The target was the Transcription regulator PadR N-terminal domain-containing protein.

Target sequence: MIPLARLTPATVDVLRVLLDDGASVWGMLVIKRTGRPAGSVYPILERLEGAGWVASSWEPDTDRSGPRRRLYELTGDGAQAARSAVERFDAAALAKAPKTAKRPTAAAVRLSGAEARA

Starting antibody Fv, numbered sequentially along each chain: VH: EVQLVESGGGLVQPGRSLRLSCTASGFTDGLPFISWVRQAPGKGLEWVAEILVEKYEYHTEYAESVKGRFTISRDDSKSIVYLQMNSLRTEDTALYYCTRQSFYKDPDSGNYYEAMDVWGKGTTVTVSS VL: DIQMTQSPSSVSASVGDRVTITCRASQSIDDELNWYQQKPGKAPKLLIYAADTLQSGVPSRFSGSGSGTDFTLTISSLQPEDFASYFCQQSGDSRFTFGGGTKVEME

The two are predicted to dock like this:
């Protein structure tokens, strides 16, 4: 599992939803509960998966009509890291920490929607 | 090199329907996230709808002003995004732009920032009796 | 939905002037704010994303600042090609919204 250097408010919101459910969660539910744009939530989930914090799978079998859902859950190591990261983030917010999302002094890397991967 | 070209605009009566098309070319990584943005004559910009890609379940979002009346969809094999506009109203009169919605990854924070960095020239929709 | 209040609605300025445009969000959007330029008869062009980061190819006389609810676009020394309309846009909510626009006109 790869540690992440910094977590943004949007990433922490995603981690809270995954921690709260304790089981696999449909990506649409993460969007709904965070209120964050889908174009932020899905790349965050993909980045977390690439770092080993999150695993995804397609629904195995379903009586429900329509396409199979992509489900996300924290890995064992990911759950521990997520709890620690959320606690650290919350502690920093109580101390009135400055905005942690420093805009890059180096140019940010542009990603297409099809190429949004960490 | 990348281009978005809108078509399908025209004059229609209130309560009728119209379908706009956005044809994409030059995108080497496939058809990206697309938004529709409209601009009424002499007015500002209003975001209308977005559609994501297949790996994100073709997720869609709509502005409150059009939700329930407009449907965004895509055909990746043709590199086309559609905006189906039903129950049109005079306040839907505008120049409709198709835009690429890109993500910018901040290497310091790892955050993703969304912005519309490619725009077409627009197609005009006029809803009038 | 998050309301974006942009001011002024227009400004008259001369080449070489410093121009400042402000944008206020009805709730915190952190730094998830973009600025666009639109010249008459043309599509908008992205200038700044993430409140303060210049898009590739945008001249350094443009700068953005702010976080939370209050944001500013500054043109440090206005050039002839900068007479245009400018729009802020929030991307912090699932539904994006634009400010009302600011028209920068020649004095």
């Amino acid at each position: 599992m790869i540690p992440l250097a910094r977590l943004t408010p949007a990433t922490v919101d995603v981690l809270r939803v995954l921690l709260d459910d304790g089981a696999s969660v449909w990506g649409m539910l993460v969007i709904k509960r965070t209120g964050r744009p889908a174009g932020s939530v899905y790349p965050i989930l993909e980045r977390l998966e690439g770092a080993g914090w999150v695993a995804s799978s397609w629904e195995p079998d379903t009586d429900r009509s329509g396409p199979r859902r992509r489900l996300y859950e924290l890995t064992g190591d990911g759950a521990q890291a997520a709890r620690s990261a959320v606690e650290r983030f919350d502690a920093a917010a109580l101390a009135k920490a400055p905005k942690t999302a420093k805009r890059p002094t180096a140019a940010a890397v542009r990603l297409s929607g099809a190429e949004a991967r960490a | 090199e990348v281009q978005l070209v809108e078509s399908g605009g025209g004059l229609v009566q209130p309560g009728r329907s119209l379908r706009l098309s956005c044809t994409a070319s030059g995108f080497t990584d496939g058809l990206p996230f697309i938004s529709w943005v409209r601009q009424a004559p002499g007015k500002g910009l209003e975001w209308v709808a977005e559609i994501l890609v297949e790996k994100y379940e073709y997720h869609t979002e709509y502005a409150e002003s059009v939700k329930g009346r407009f449907t965004i969809s895509r055909d990746d094999s043709k590199s086309i995004v559609y905006l189906q506009m039903n129950s049109l109203r005079t306040e839907d009169t505008a120049l409709y732009y198709c835009t690429r919605q890109s993500f910018y990854k901040d290497p310091d924070s790892g955050n993703y920032y969304e912005a519309m960095d490619v725009w077409g020239k627009g197609t005009t929709v006029t809803v009038s009796s | 939905d998050i309301q974006m209040t942009q001011s002024p609605s227009s400004v008259s300025a001369s080449v070489g002037d410093r121009v400042t445009i402000t944008c206020r969000a009805s709730q915190s959007i952190d730094d998830e704010l973009n600025w666009y330029q639109q010249k008459p008869g043309k599509a908008p062009k992205l200038l700044i994303y993430a409140a303060d980061t210049l898009q590739s190819g945008v001249p350094s006389r443009f700068s953005g600042s702010g976080s939370g609810t209050d944001f500013t676009l500054t043109i440090s020394s206005l050039q002839p090609e900068d007479f245009a309309s400018y729009f802020c846009q929030q991307s912090g909510d699932s539904r994006f919204t634009f400010g009302g626009g600011t028209k920068v006109e020649m004095e």

All structures and binding outcomes here were computed, and none was checked by experiment.

## Round 1: H:K55Y

The replacement H:K55Y was predicted to impair binding (H: and L: mark the antibody's heavy and light chains; target residues have no prefix). This CDR-H2 lysine had formed a salt bridge with E46 on a target helix. The variant could not be placed reliably, perhaps because neutral tyrosine cannot supply that charge pairing. The starting design remained the current lead.

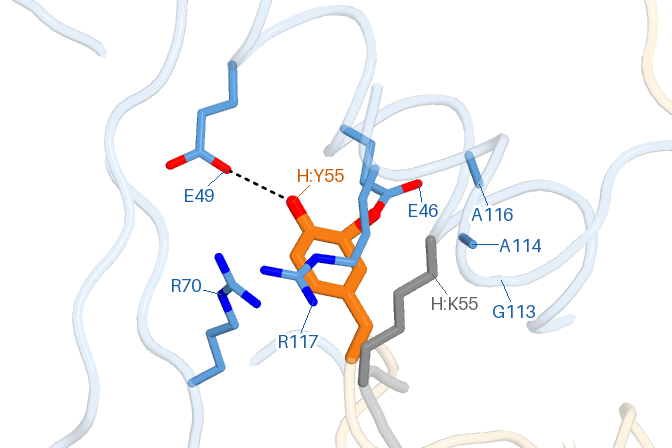
H:K55Y near target E46, E49 and R70, with the old side chain gray, the new one orange and target residues blue. Throughout, dashed lines are the polar contacts of just the one model drawn; the text counts only contacts that most of the models share.

## Round 2: H:L52Y, H:E57A, H:K105M

Together, H:L52Y, H:E57A and H:K105M were disfavored by the calculation. H:L52 had rested against A38 and Y42, while H:E57 hydrogen-bonded to W26, Y42 and the R70 backbone. H:K105 had shared a backbone hydrogen bond with V109. No dependable pose emerged, and the blame could not be divided among the replacements.

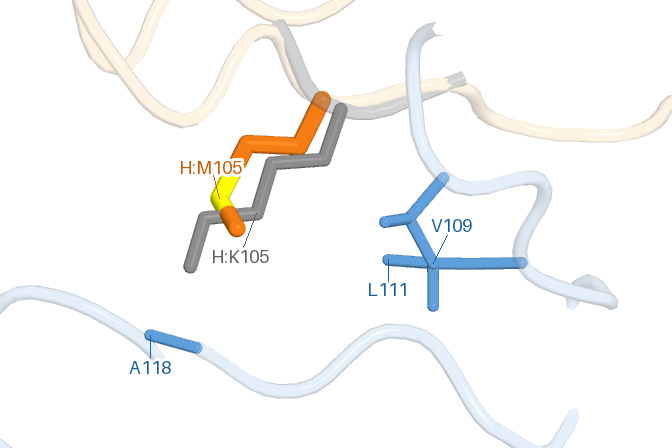
H:K105M overlaid on the earlier pose, with target V109, L111 and A118.

## Round 3: H:Y56I

H:Y56I was expected to reduce affinity. The tyrosine had lain against Y42 and P43 and hydrogen-bonded to E46 and the A116 backbone. The variant's pose was uncertain, but isoleucine has neither a flat ring nor a hydroxyl, which may explain the loss.

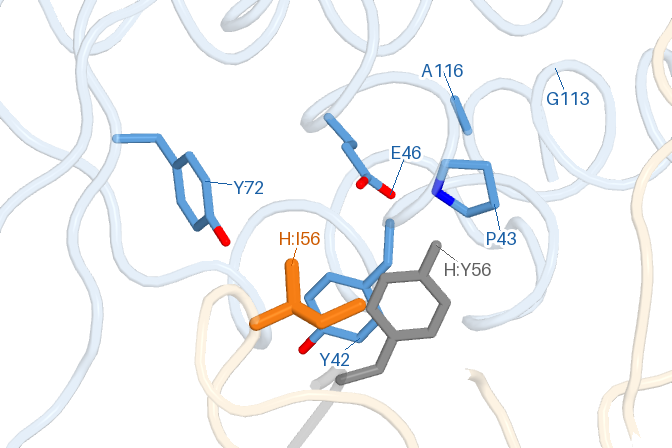
H:Y56I beside target Y42, P43, E46 and A116.

## Round 4: H:K105I

With H:K105I, the antibody was predicted to bind worse. This CDR-H3 lysine had sat near the similarly charged R47, so removing its charge might have relieved repulsion, and its backbone bond to V109 did not require a lysine. Yet no reliable complex formed in the model, a result the contacts did not explain.

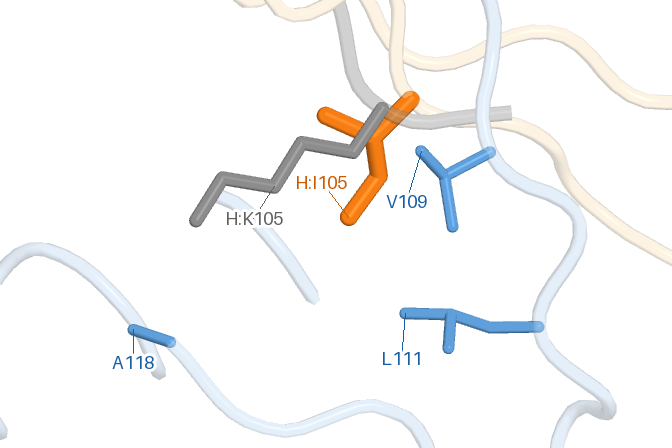
H:K105I with target V109, L111 and A118.

## Round 5: L:S94I

L:S94I was predicted to improve binding. The CDR-L3 serine had only grazed the target loop at G35, R36 and P37. Isoleucine reached I31 and made a backbone hydrogen bond with G35. The added hydrophobic contact plausibly outweighed the loss of the bond between H:Y56 and A116. This variant became the current lead.

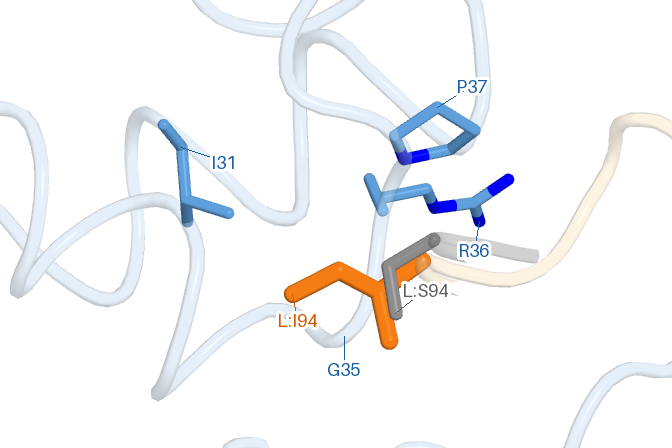
L:S94I beside target I31, G35, R36 and P37.

## Round 6: H:F33N

The calculation strongly favored H:F33N. In the current lead, this CDR-H1 phenylalanine had leaned on G39, whereas asparagine made no lasting target contact.

CDR-H2 gained hydrogen bonds involving backbone atoms, linking H:K55 to R70, H:Y56 to Y42 and H:E57 to G27, while giving up contacts with A38 and W26. Removing the bulky ring may have let that neighboring loop settle differently. The replacement was carried forward.

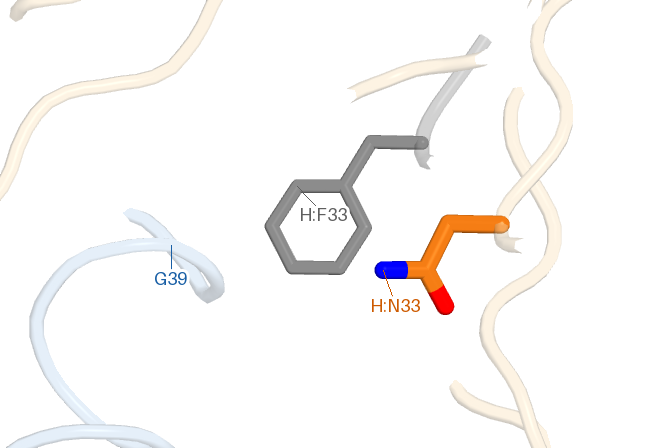
H:F33N next to target G39.

## Round 7: H:G110F

H:G110F was expected to hurt binding. The CDR-H3 glycine had scarcely reached R6 and T8, while phenylalanine nestled against L4, R47, L48 and A51. However, the pose shifted, and CDR-H2 lost backbone bonds to R70 and Y42 while regaining A38 and W26. The largely nonpolar patch suited a ring, but in this background the rearrangement apparently cost more than it returned.

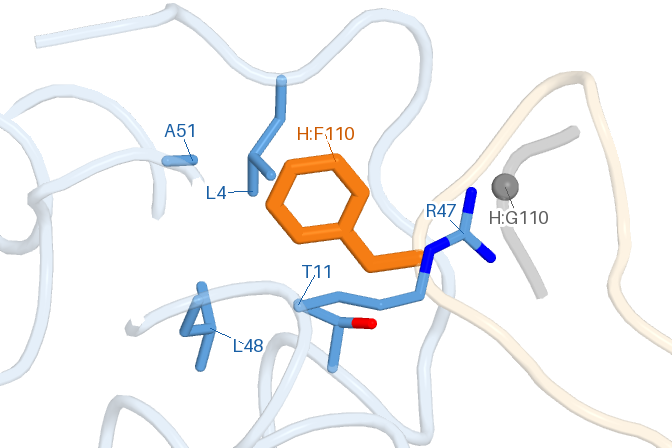
H:G110F with target L4, R47, L48 and A51, the old binder overlaid on the new pose.

## Round 8: H:Y56N, H:D108Y, H:S109W

Combining H:Y56N, H:D108Y and H:S109W was predicted to impair binding severely. H:Y56 had engaged Y42 and E46, H:D108 had a backbone hydrogen bond with R6, and H:S109 had brushed R6 and T8. The variant found no trustworthy pose. Losing the tyrosine ring or crowding CDR-H3 with aromatics could each have contributed.

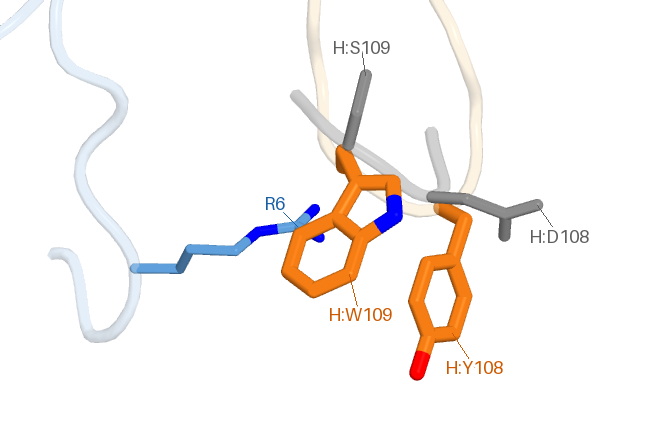
H:S109W and H:D108Y overlaid on the earlier pose, near target R6.

## Round 9: H:Y112V

H:Y112V was expected to reduce affinity sharply. Tyrosine had covered P43 and I44 on the target helix, but the shorter valine reached only P43. CDR-H2 also exchanged contacts as in round 7. With the rest of CDR-H3 unchanged, the smaller side chain probably left too little packing.

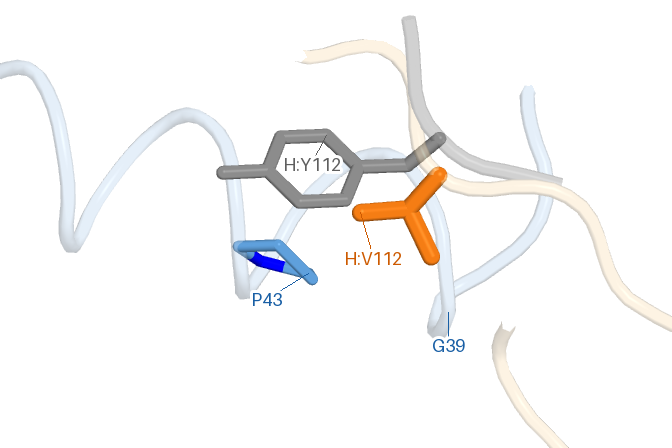
H:Y112V with target G39 and P43, the old binder overlaid on the new pose.

## Round 10: H:N111D

H:N111D was disfavored by the calculation. Asparagine had made only glancing contact with T8, whereas aspartate hydrogen-bonded to T8 and T11 and formed a salt bridge with R47. Meanwhile, H:D108 lost its bond to R6 and H:Y112 left I44. Those losses, or the cost of stripping water from a charged group, may have outweighed the new bonds.

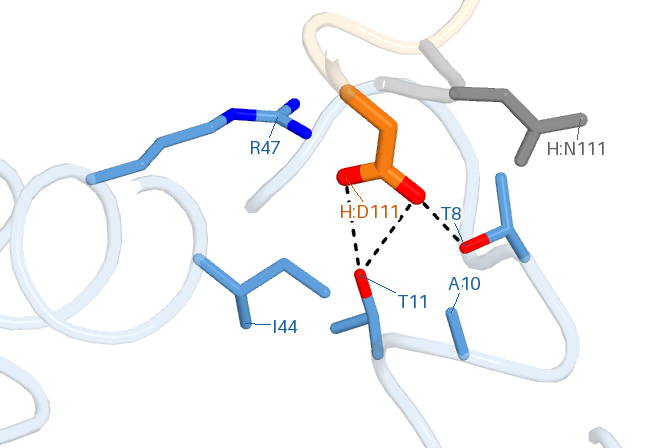
H:N111D with target T8, T11 and R47, the old binder superimposed on the new pose.

## Round 11: L:G92L

The L:G92L variant was predicted to bind worse. The CDR-L3 glycine had hardly met P37, and leucine merely skimmed G35, R36 and P37. H:E114 and L:F96 gained packing against P37, so the contacts offered no clear reason for the decline.

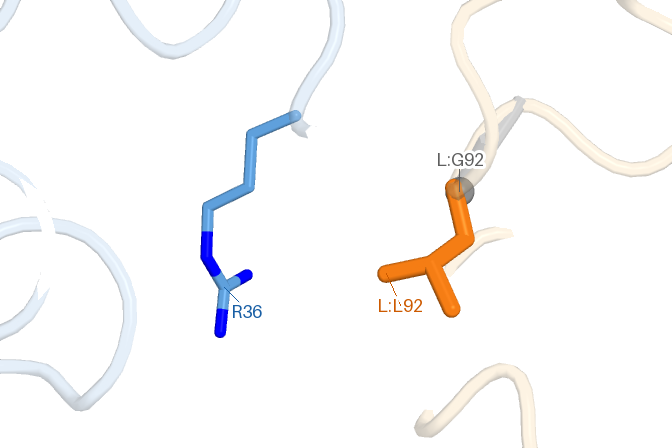
L:G92L near target R36, the old binder overlaid on the new pose.

## Round 12: H:K55F

H:K55F was expected to hurt binding badly. Lysine had provided the salt bridge to E46 and a backbone hydrogen bond with R70, and the variant could not be positioned with confidence. Taken with H:K55Y, this suggested that the position needed a flexible, positive side chain rather than a neutral ring.

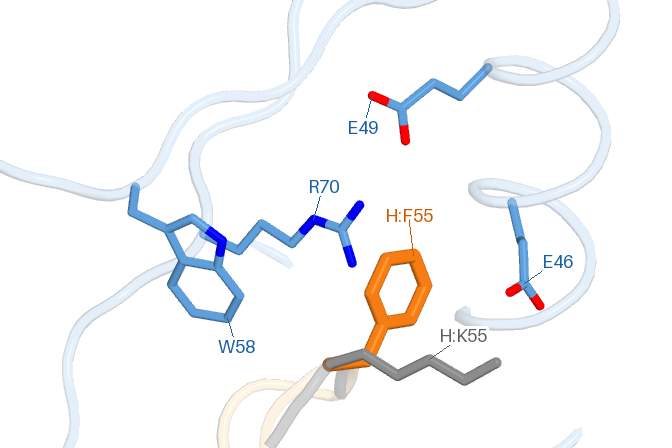
H:K55F overlaid on the earlier pose, with target E46, E49, W58 and R70.

## Round 13: H:F103Y, H:P107L, L:G92E

The calculation strongly disfavored the combination of H:F103Y, H:P107L and L:G92E. H:F103 had pressed against G39 and P43, H:P107 had no persistent contact, and L:G92 had grazed P37. No reliable pose resulted. Replacing proline and glycine can alter loop shape, and a new hydroxyl can be costly to bury, but no cause was isolated.

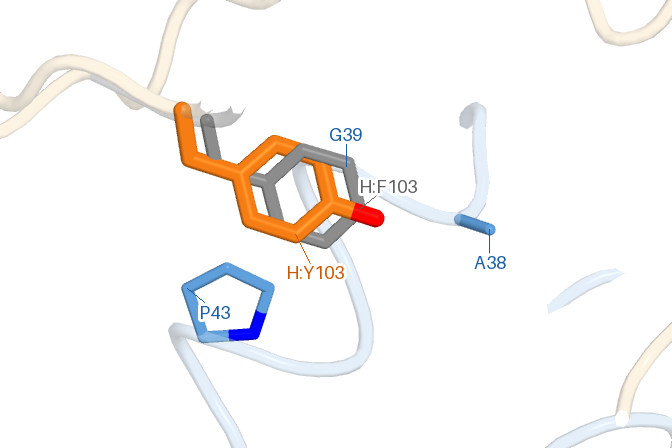
H:F103Y overlaid on the earlier pose, with target A38, G39 and P43.

## Round 14: H:Y56L, H:H59T, L:G92L

A variant carrying H:Y56L, H:H59T and L:G92L was predicted to bind far worse. H:Y56 had held Y42 and E46, and H:H59 had spanned M28, I31 and Y42. The new pose was unresolved. L:G92L had already been disfavored alone, so the steeper decline may have reflected losing the CDR-H2 rings as well.

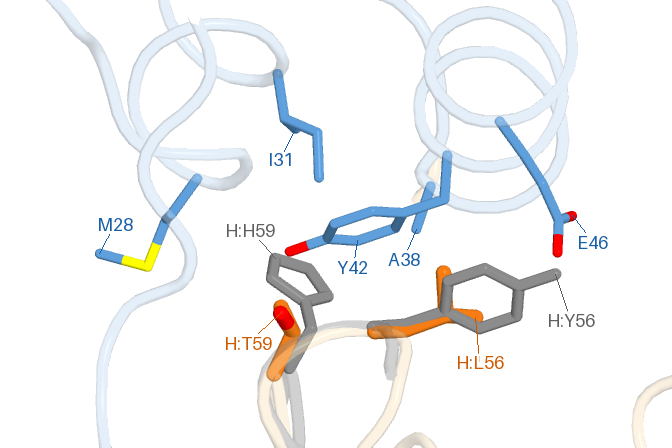
H:Y56L and H:H59T overlaid on the earlier pose, with target M28, I31, Y42 and E46.

## Round 15: L:D93G

L:D93G was expected to enhance affinity. Aspartate had lightly touched P37, and glycine stayed similarly marginal near G35 and P37, so the contacts explained little. Added flexibility beside L:I94, or removal of an unpaired charge, might have been responsible. The current lead took on this replacement.

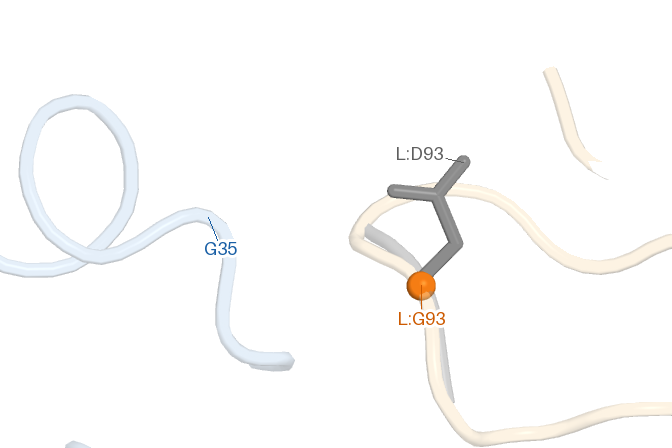
L:D93G near target G35, the old binder superimposed on the new pose.

## Round 16: H:F103I, H:G110F, H:Y112V

Together, H:F103I, H:G110F and H:Y112V were predicted to improve binding, and all were kept. H:I103 retained P43 but released G39 and L111, while H:V112 held P43 and traded I44 and L111 for S40. Where glycine had only brushed T8, H:F110 settled against L4, T11, R47, L48, A51 and W53, adding a backbone hydrogen bond with R47. CDR-H2 again exchanged its backbone bonds to R70 and Y42 for contacts including A38 and W26.

H:G110F and H:Y112V had each been disfavored alone. Smaller residues at H:103 and H:112 may have let the new ring seat more fully, although H:F103I was never tried separately and L:D93G was now present too.

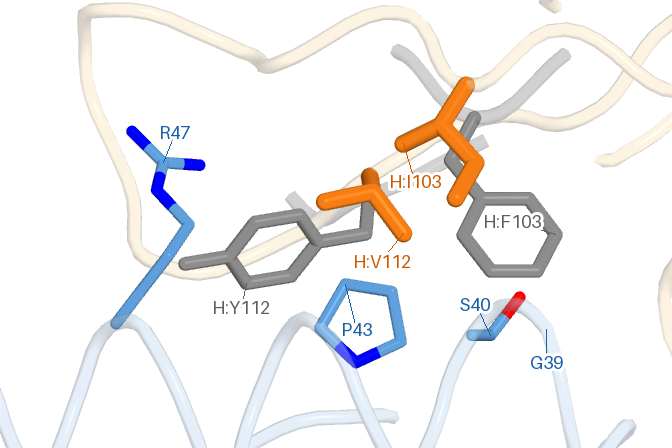
H:F103I and H:Y112V with target G39, S40, P43 and R47, the old binder overlaid on the new pose.

## What the predictions favored

The best design combined H:F33N, H:F103I, H:G110F, H:Y112V, L:D93G and L:S94I. It had a confidently modelled interface and was predicted to bind far better than the start.

Final sequence: VH: EVQLVESGGGLVQPGRSLRLSCTASGFTDGLPNISWVRQAPGKGLEWVAEILVEKYEYHTEYAESVKGRFTISRDDSKSIVYLQMNSLRTEDTALYYCTRQSIYKDPDSFNVYEAMDVWGKGTTVTVSS VL: DIQMTQSPSSVSASVGDRVTITCRASQSIDDELNWYQQKPGKAPKLLIYAADTLQSGVPSRFSGSGSGTDFTLTISSLQPEDFASYFCQQSGGIRFTFGGGTKVEME

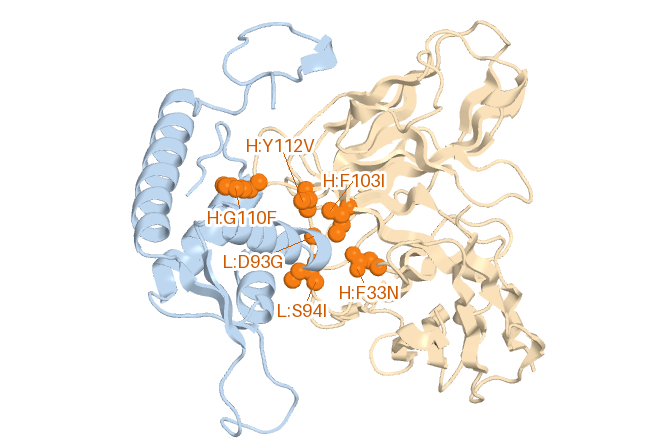
The final complex, with the target pale blue, the binder pale orange and side chains that differ from the start as orange spheres.

In CDR-H2, the predictions favored a positive H:K55 facing E46 and a tyrosine at H:56 that could both pack on Y42 and P43 and bond to E46. H:E57 and H:H59 supported them around Y42. In CDR-H3, they favored an aromatic H:F110 on the patch around L4, L48 and W53, in company with compact hydrophobic residues at H:103 and H:112. On the light chain, they favored hydrophobic L:I94 against I31 with glycine before it, while L:D30 paired with R36.

The calculations argued against neutral rings at H:55, nonaromatic residues at H:56, isoleucine at H:105, aspartate at H:111 and leucine at L:92, and much preferred asparagine to phenylalanine at H:33. Extra contacts alone did not ensure better predicted binding: a side chain had to suit both its patch of the target and the loops around it.